Student: The target is an AAA family ATPase from Ignatzschineriaceae: MKIAIVGPSGVGKSTIAAALGSHYAIKAYEFDAIYWDLTQDNYVKNQEEVMSHQITLILKQNEWIMEGAYDRRMMAFFEASSVIFRVKTPYSRIVFRLVKRYLLAKLTKKKPIESWKNTIELLKFSKKFEARLDHFFEENPVFLNKLVVVADAAECIETIDNLDCCGL

The starting binder is a nanobody: QVQLVESGGGLVQAGGSLRLSCAASGSIDNADNVGWYRQAPGKQRELVAAILIFAGLLYADSVKGRFTISRDNAKNTVYLQMNSLKPGDTAVYYCNLDFDSSSGDYDYWGQGTQVTVSS

The two are predicted to dock like this:
């Protein structure tokens, strides 16, 4: 089973990927872990060659879940996947989740002004990425046959169970 | 092609401030990511501050609260305000504009500007 999960920040992709990974015993990957070098204490962007190598290593696995807020960088995962879940959540829920993140950060007494600026930018970029994702699938209609719009992990599991009718 | 010209680097005393500017030769309105990176001798190039399509504003922990990234789309310019500078901030600072975060084809870098913080 090879599952791609796509959507902007704040729609719950990581939660869905973790739930599917637990349910099916499949390793869930974050594309941000390909984009950034996680061996560093800070954000160090991987070189393009390093990203390509890591993508290849994951694609060689028999089963995987890949989630990310990317379109063309995830192309190889879309091509190799059995299903592409596009996570769509009402914008009001995205706003609620991002404001909740801000309030929790404020309770830990981190610098609230910087956290508020991050919340505003995440809201802007969620809208921008949704529009880009619409355009991406319009330009790449080959993926529409395996694209399923979902709001949560339960909808994903229902879809997968219908596709995997025999499991043998 | 987009060309990036950094300015505002130099030598400054610890505790001082600098403002870096990155002037782009074309519109930055559609850039997915705009950012400042730095590379100290013997270290990898690391993120300092960015405005990213998938993550919003990001700051390295070492600069959080001291540095502020901003963009002026009307002037096609990205800024880094650096306050309370420390000797550990000494590095070459690079401007980055990535017009399509989904590819490597439109990822532009400046030549860098030296920032030196003396104790």
């Amino acid at each position: 089973m090879k599952i791609a999960i796509v959507g902007p920040s704040g729609v719950g992709k990581s939660t869905i990927a973790a739930a599917l990974g637990s349910h099916y015993a499949i390793k869930a990957y974050e594309f941000d872990a390909i984009y950034w070098d996680l061996t560093q204490d800070n954000y160090v962007k991987n070189q393009e060659e390093v990203m390509s190598h890591q993508i290849t290593l994951i694609l060689k696995q028999n089963e995987w879940i890949m989630e990310g807020a990317y379109d063309r960088r995830m192309m190889a995962f879309f091509e190799a996947s059995s299903v592409i879940f596009r996570v769509k959540t009402p914008y009001s829920r995205i706003v609620f989740r991002l404001v909740k993140r801000y309030l929790l950060a404020k309770l830990t007494k981190k610098k609230p002004i910087e956290s508020w600026k991050n919340t505003i930018e995440l809201l802007k970029f969620s809208k921008k990425f949704e529009a880009r994702l619409d355009h991406f699938f319009e330009e790449n209609p080959v993926f529409l046959n395996k694209l399923v719009v979902v709001a949560d992990a339960a909808e994903c599991i229902e879809t997968i169970d219908n596709l995997d009718c025999c499991g043998l | 092609q987009v060309q990036l010209v950094e300015s505002g680097g130099g030598l400054v005393q610890a505790g001082g401030s600098l403002r870096l500017s990155c002037a782009a030769s074309g519109s930055i309105d559609n850039a997915d990511n705009v950012g400042w990176y730095r590379q100290a001798p013997g270290k990898q190039r690391e993120l300092v501050a960015a405005i990213l399509i998938f993550a919003g504003l990001l700051y390295a922990d070492s600069v959080k609260g001291r540095f502020t990234i901003s963009r002026d789309n009307a002037k096609n310019t990205v800024y880094l305000q650096m306050n309370s500078l420390k000797p550990g901030d000494t590095a070459v600072y690079y401007c980055n504009l990535d017009f399509d975060s989904s590819s490597g084809d439109y990822d532009y870098w400046g030549q860098g500007t030296q920032v030196t913080v003396s104790s």

Tutor: All structures and binding outcomes here come from computed models of the complex, not from measurements.

Student: Numbering each chain sequentially, the first round is Asp100Asn in the binder's CDR3. Asp100 forms salt bridges with target Arg72 and Arg132 but lies near target Asp71. Is it worth making?

Tutor: Not for binding; little change is expected, so Asp100 stays. Asn100 simply rests against Arg132. Relief from repulsion may offset the lost salt bridges.

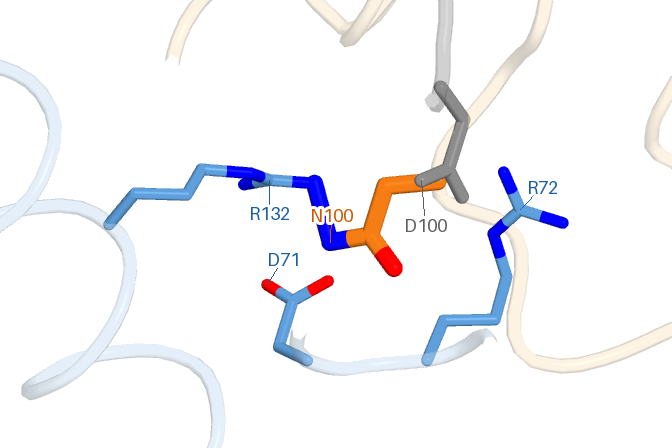
Asp100Asn, with the old side chain gray, the new one orange, and target Asp71, Arg72 and Arg132 blue. In every panel, a dashed line is a polar contact in that particular model; the text follows the consensus of the predictions, so the two can differ.

Student: Ala55 in CDR2 grazes target Ser9 and Leu122. How does Ala55Ser fare against the parent sequence?

Tutor: It is predicted to fare better and is carried forward. Ser55 only brushes Ser9, but the pose shifts and binder Asp98 gains a hydrogen bond to target Tyr35. The serine's own contacts don't explain the gain.

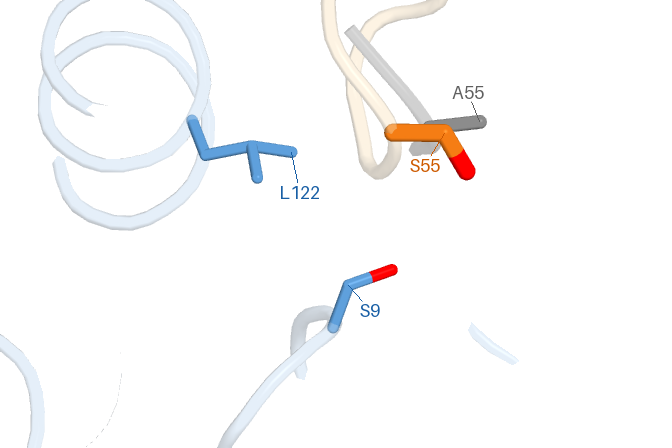
Ala55Ser beside target Ser9 and Leu122.

Student: Besides meeting Tyr35, Asp98 in CDR3 pairs with target Lys45 and Arg73, near target Glu48. True or false: Asp98Glu would outperform the parent sequence.

Tutor: True, by prediction, and Glu98 is kept. It has the same partners, so perhaps its extra length lets the carboxylate reach them more comfortably.

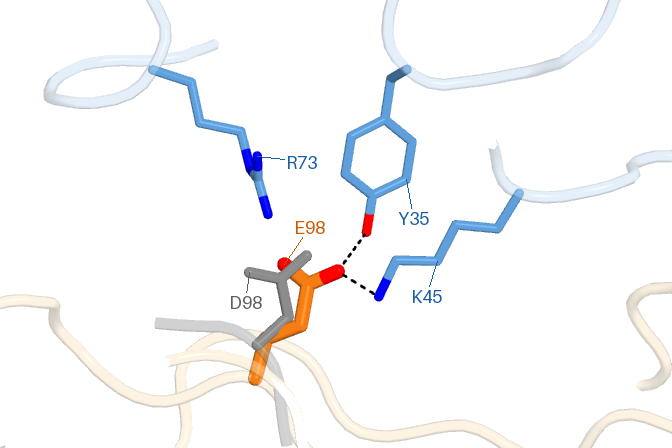
Asp98Glu with target Tyr35, Lys45 and Arg73.

Student: Asp107 in CDR3 forms a salt bridge with target Lys45, close to target Glu48. Would Asp107Trp be a stronger or weaker candidate?

Tutor: Much weaker in the model, so it is dropped. Trp107 lies against target Glu48 and Met51, which apparently cannot make up for the lost charge pair.

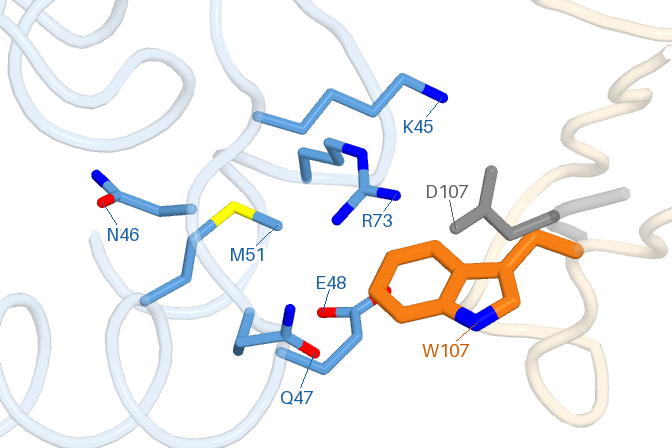
Asp107Trp among target Lys45, Glu48, Met51 and Arg73.

Student: Asn30 in CDR1 has no consistent contact with the target. Is Asn30Arg worth synthesizing for tighter binding?

Tutor: Probably not; predicted binding looks unchanged, and the parent sequence stands. Arg30 finds no lasting partner either, which likely explains the tie.

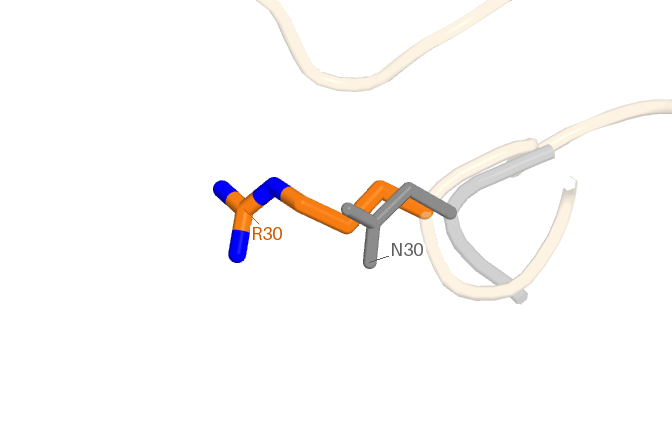
Asn30Arg, with no target residue near enough to draw.

Student: The next round combines Asp32Arg in CDR1, Phe54Glu and Leu57Gly in CDR2, and Asn96Arg in CDR3. Asp32 pairs with target Arg132, and Phe54 nestles against target Ala69, Tyr70, Asp71, Phe129 and Arg132. Leu57 skims target Asn118 and Glu121, while Asn96 hydrogen-bonds to target Lys45. Does affinity improve?

Tutor: No, predicted affinity drops sharply, and the set is discarded. No reliable pose emerges. Arginines facing Arg132 and Lys45 could be repelled, but no single mutation can be blamed.

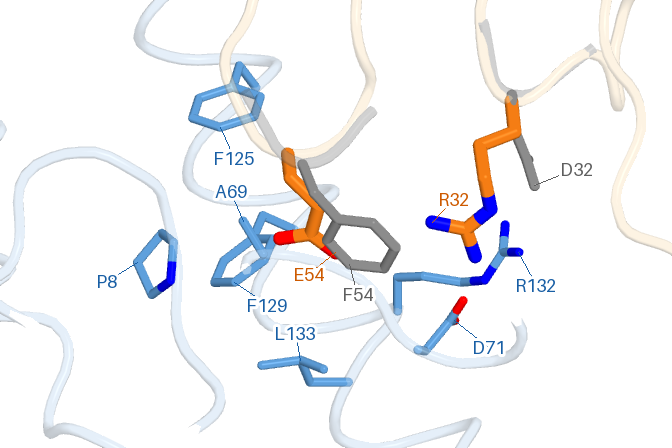
Phe54Glu and Asp32Arg laid onto the earlier pose, near target Ala69, Asp71, Phe129 and Arg132.

Student: What about Asn30Arg with Leu52Arg, Phe54Asp and Leu57Thr in CDR2? Leu52 lightly touches target Trp36 and Phe125, and the others sit as before. Worth it?

Tutor: Probably, yes. A gain is predicted, and all four enter the parent sequence. Arg52 hydrogen-bonds to target Tyr35 and Tyr70. Asp54 bonds to target Ser9 while still touching Ala69 and Phe129, and Thr57 bonds to target Glu121 through both backbone and side chain. Arg30 merely grazes target Arg132 and His135. Since Asn30Arg alone is neutral, the new polar contacts in CDR2 plausibly supply the gain, though their shares are unknown.

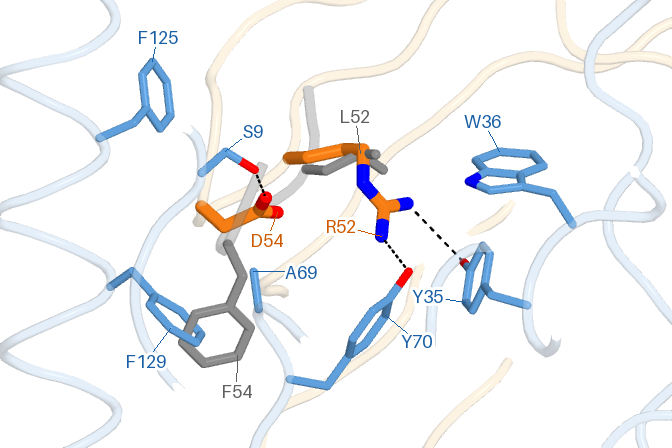
Phe54Asp and Leu52Arg with target Ser9, Tyr35, Ala69, Tyr70 and Phe129.

Student: Now take Asp32Asn, Arg52Thr, Ile53Ser and Asp54Tyr. Asp32 pairs with target Arg132, Arg52 and Asp54 make those hydrogen bonds, and Ile53 in CDR2 leans on target Lys128, Phe129 and Arg132. True or false: this variant would outperform the parent sequence.

Tutor: False; it is predicted to underperform badly and is set aside. The binder cannot be placed with confidence. Losing a salt bridge, hydrogen bonds and nonpolar packing together may be too much.

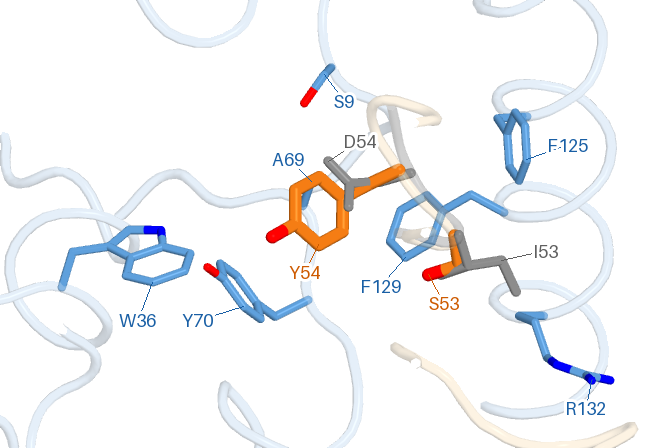
Asp54Tyr and Ile53Ser laid onto the earlier pose, near target Ser9, Ala69, Phe129 and Arg132.

Student: Starting from those same contacts, would Arg30Asp, Asp32Asn, Ile53Ser and Asp54Phe give a stronger or weaker candidate?

Tutor: Far weaker, the prediction suggests, so none is kept. Asn32 and Ser53 hydrogen-bond to target Arg132, Asp30 hardly reaches it, and Phe54 regains its earlier packing. Binder Arg52 leaves target Tyr35 and pairs with the target's own Asp32. Giving up the binder's Asp32 charge and Ile53 bulk may contribute, but the effects cannot be separated.

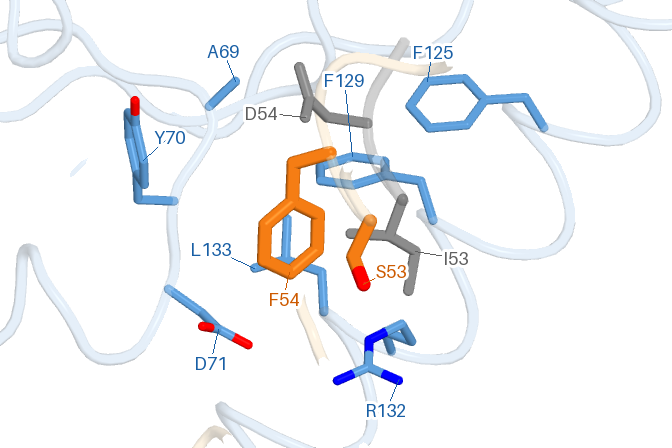
Asp54Phe and Ile53Ser with target Ala69, Tyr70, Asp71, Phe129 and Arg132.

Student: Leu58 in CDR2 rests on target Tyr43. Is Leu58Tyr worth synthesizing?

Tutor: No, it is expected to bind far worse, so Leu58 stays. Tyr58 touches target Asn42 and Tyr43, but the pose moves and binder Tyr37 loses contact with target Lys45. The larger ring may not fit without disturbing the rest.

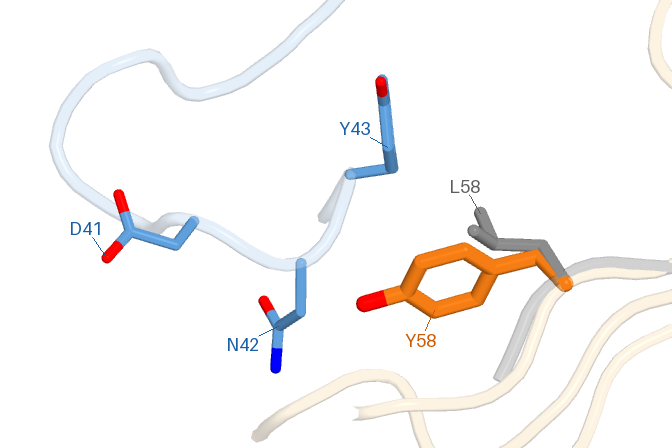
Leu58Tyr by target Asp41, Asn42 and Tyr43, with the old binder laid onto the new pose.

Student: Binder Glu98 hydrogen-bonds to target Tyr35 and pairs with target Lys45 and Arg73. Does Glu98Val improve affinity?

Tutor: No, computed affinity falls steeply, and Glu98 remains. There is no trustworthy pose to inspect, but a short, nonpolar valine side chain can make none of those bonds, which is the likely cause.

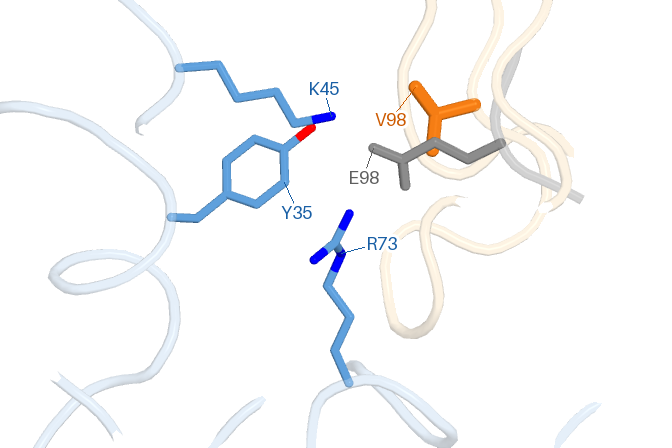
Glu98Val with target Tyr35, Lys45 and Arg73.

Student: Ser103 in CDR3 just brushes target Arg72. Is Ser103Gly worth it?

Tutor: Not for binding; no real change is expected, so Ser103 stays. Gly103 has no stable partner, and binder Tyr106 loses its hold on target Arg73. Those contacts seem dispensable here.

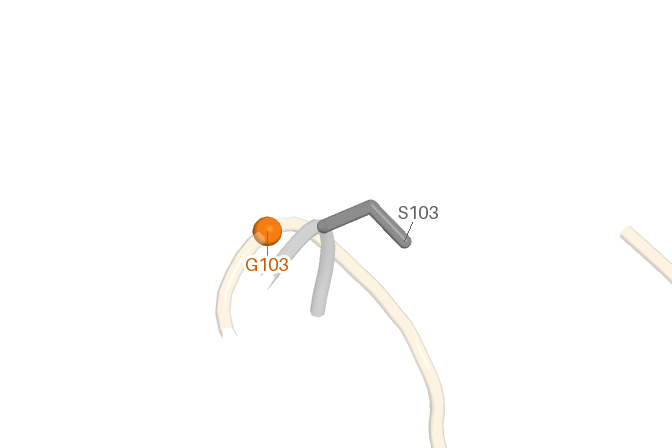
Ser103Gly, with no target residue near enough to draw.

Student: Binder Asp107 now pairs with both target Lys45 and Arg73, still near Glu48. How does Asp107Ala fare?

Tutor: Much worse in the prediction, and it is rejected. Ala107 scarcely reaches Lys45. With both a small and a bulky replacement losing ground, the negative charge is probably what matters, despite the neighboring acid.

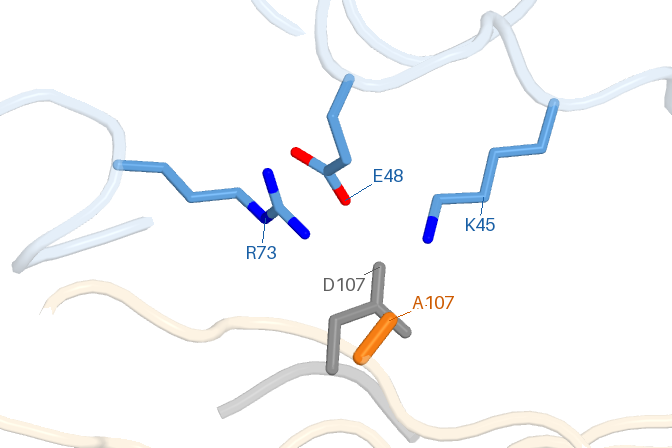
Asp107Ala with target Lys45, Glu48 and Arg73.

Student: Tyr106 in CDR3 lies against target Arg72 and Arg73, hydrogen-bonding to the latter. True or false: Tyr106Thr would outperform the parent sequence.

Tutor: False; a large loss is predicted, so Tyr106 stays. Thr106 keeps no regular contact, and binder Arg52 lets go of target Tyr35. Because Ser103Gly tolerates losing the tyrosine's Arg73 contact, the ring may matter more for covering Arg72 or supporting the loop.

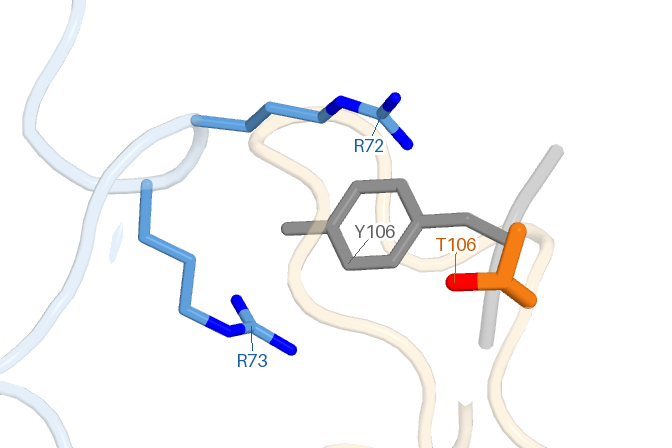
Tyr106Thr beside target Arg72 and Arg73.

Student: Consider Asp29Tyr in CDR1, Arg52Lys in CDR2, and Ser101Tyr and Gly104Gln in CDR3. Backbone hydrogen bonds link Asp29 to target Arg132, and Ser101 and Gly104 to target Arg72. Arg52 bonds to target Tyr35 and Tyr70. Stronger or weaker?

Tutor: Far weaker, as modelled, so the parent sequence stands. Tyr29 and Gln104 lose steady contact, Tyr101 only skims Arg72, and Lys52 grazes target Tyr35, Tyr70 and Phe125. The lost hydrogen bonds are a plausible cause, though no mutation is isolated.

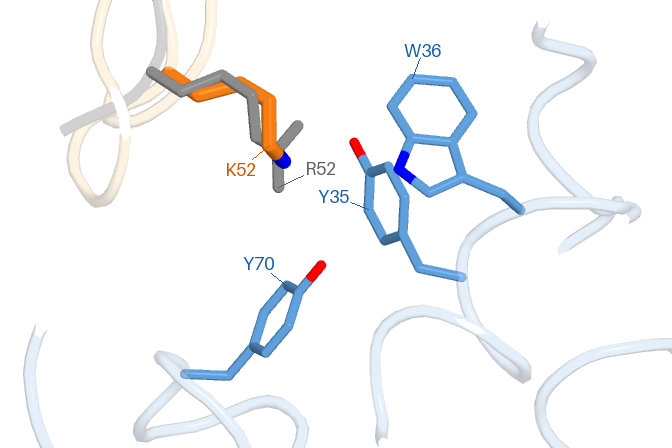
Arg52Lys with target Tyr35, Trp36 and Tyr70.

Student: Which design comes out best overall?

Tutor: The one carrying Asn30Arg, Leu52Arg, Phe54Asp, Ala55Ser, Leu57Thr and Asp98Glu: QVQLVESGGGLVQAGGSLRLSCAASGSIDRADNVGWYRQAPGKQRELVAAIRIDSGTLYADSVKGRFTISRDNAKNTVYLQMNSLKPGDTAVYYCNLEFDSSSGDYDYWGQGTQVTVSS

It is predicted to bind far better than the starting nanobody, with moderate confidence in the modelled interface.

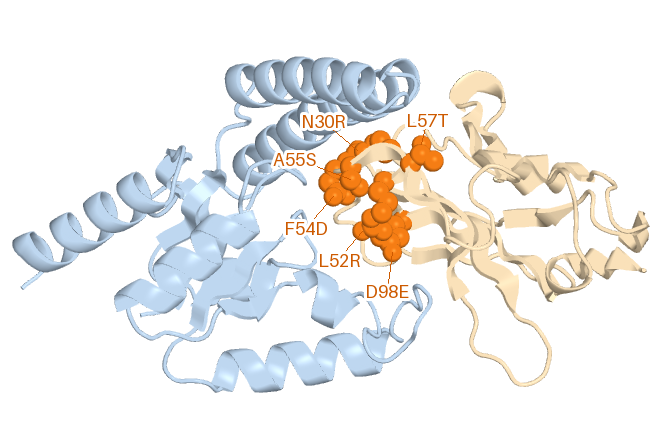
The final complex, with the target pale blue, the binder pale orange, and side chains that differ from the start as orange spheres.

Student: What does this target want from a binder?

Tutor: Most clearly, the predictions favor acids facing target Lys45 and Arg73: glutamate at binder position 98 and aspartate at 107. They also favor Tyr106 beside target Arg72, leucine over tyrosine at 58 against target Tyr43, and serine over alanine at 55.

On evidence from grouped mutations only, they favor Arg52, Asp54 and Thr57 as hydrogen-bonding partners in CDR2, nonpolar Ile53 against target Phe129, and acidic Asp32 facing target Arg132. Binder positions 30, 100 and 103 tolerate the single mutations tried.

The predictions argue against removing the charge at 98 or 107, enlarging 58, shrinking 106, or replacing several established hydrogen-bonding and charged contacts at once.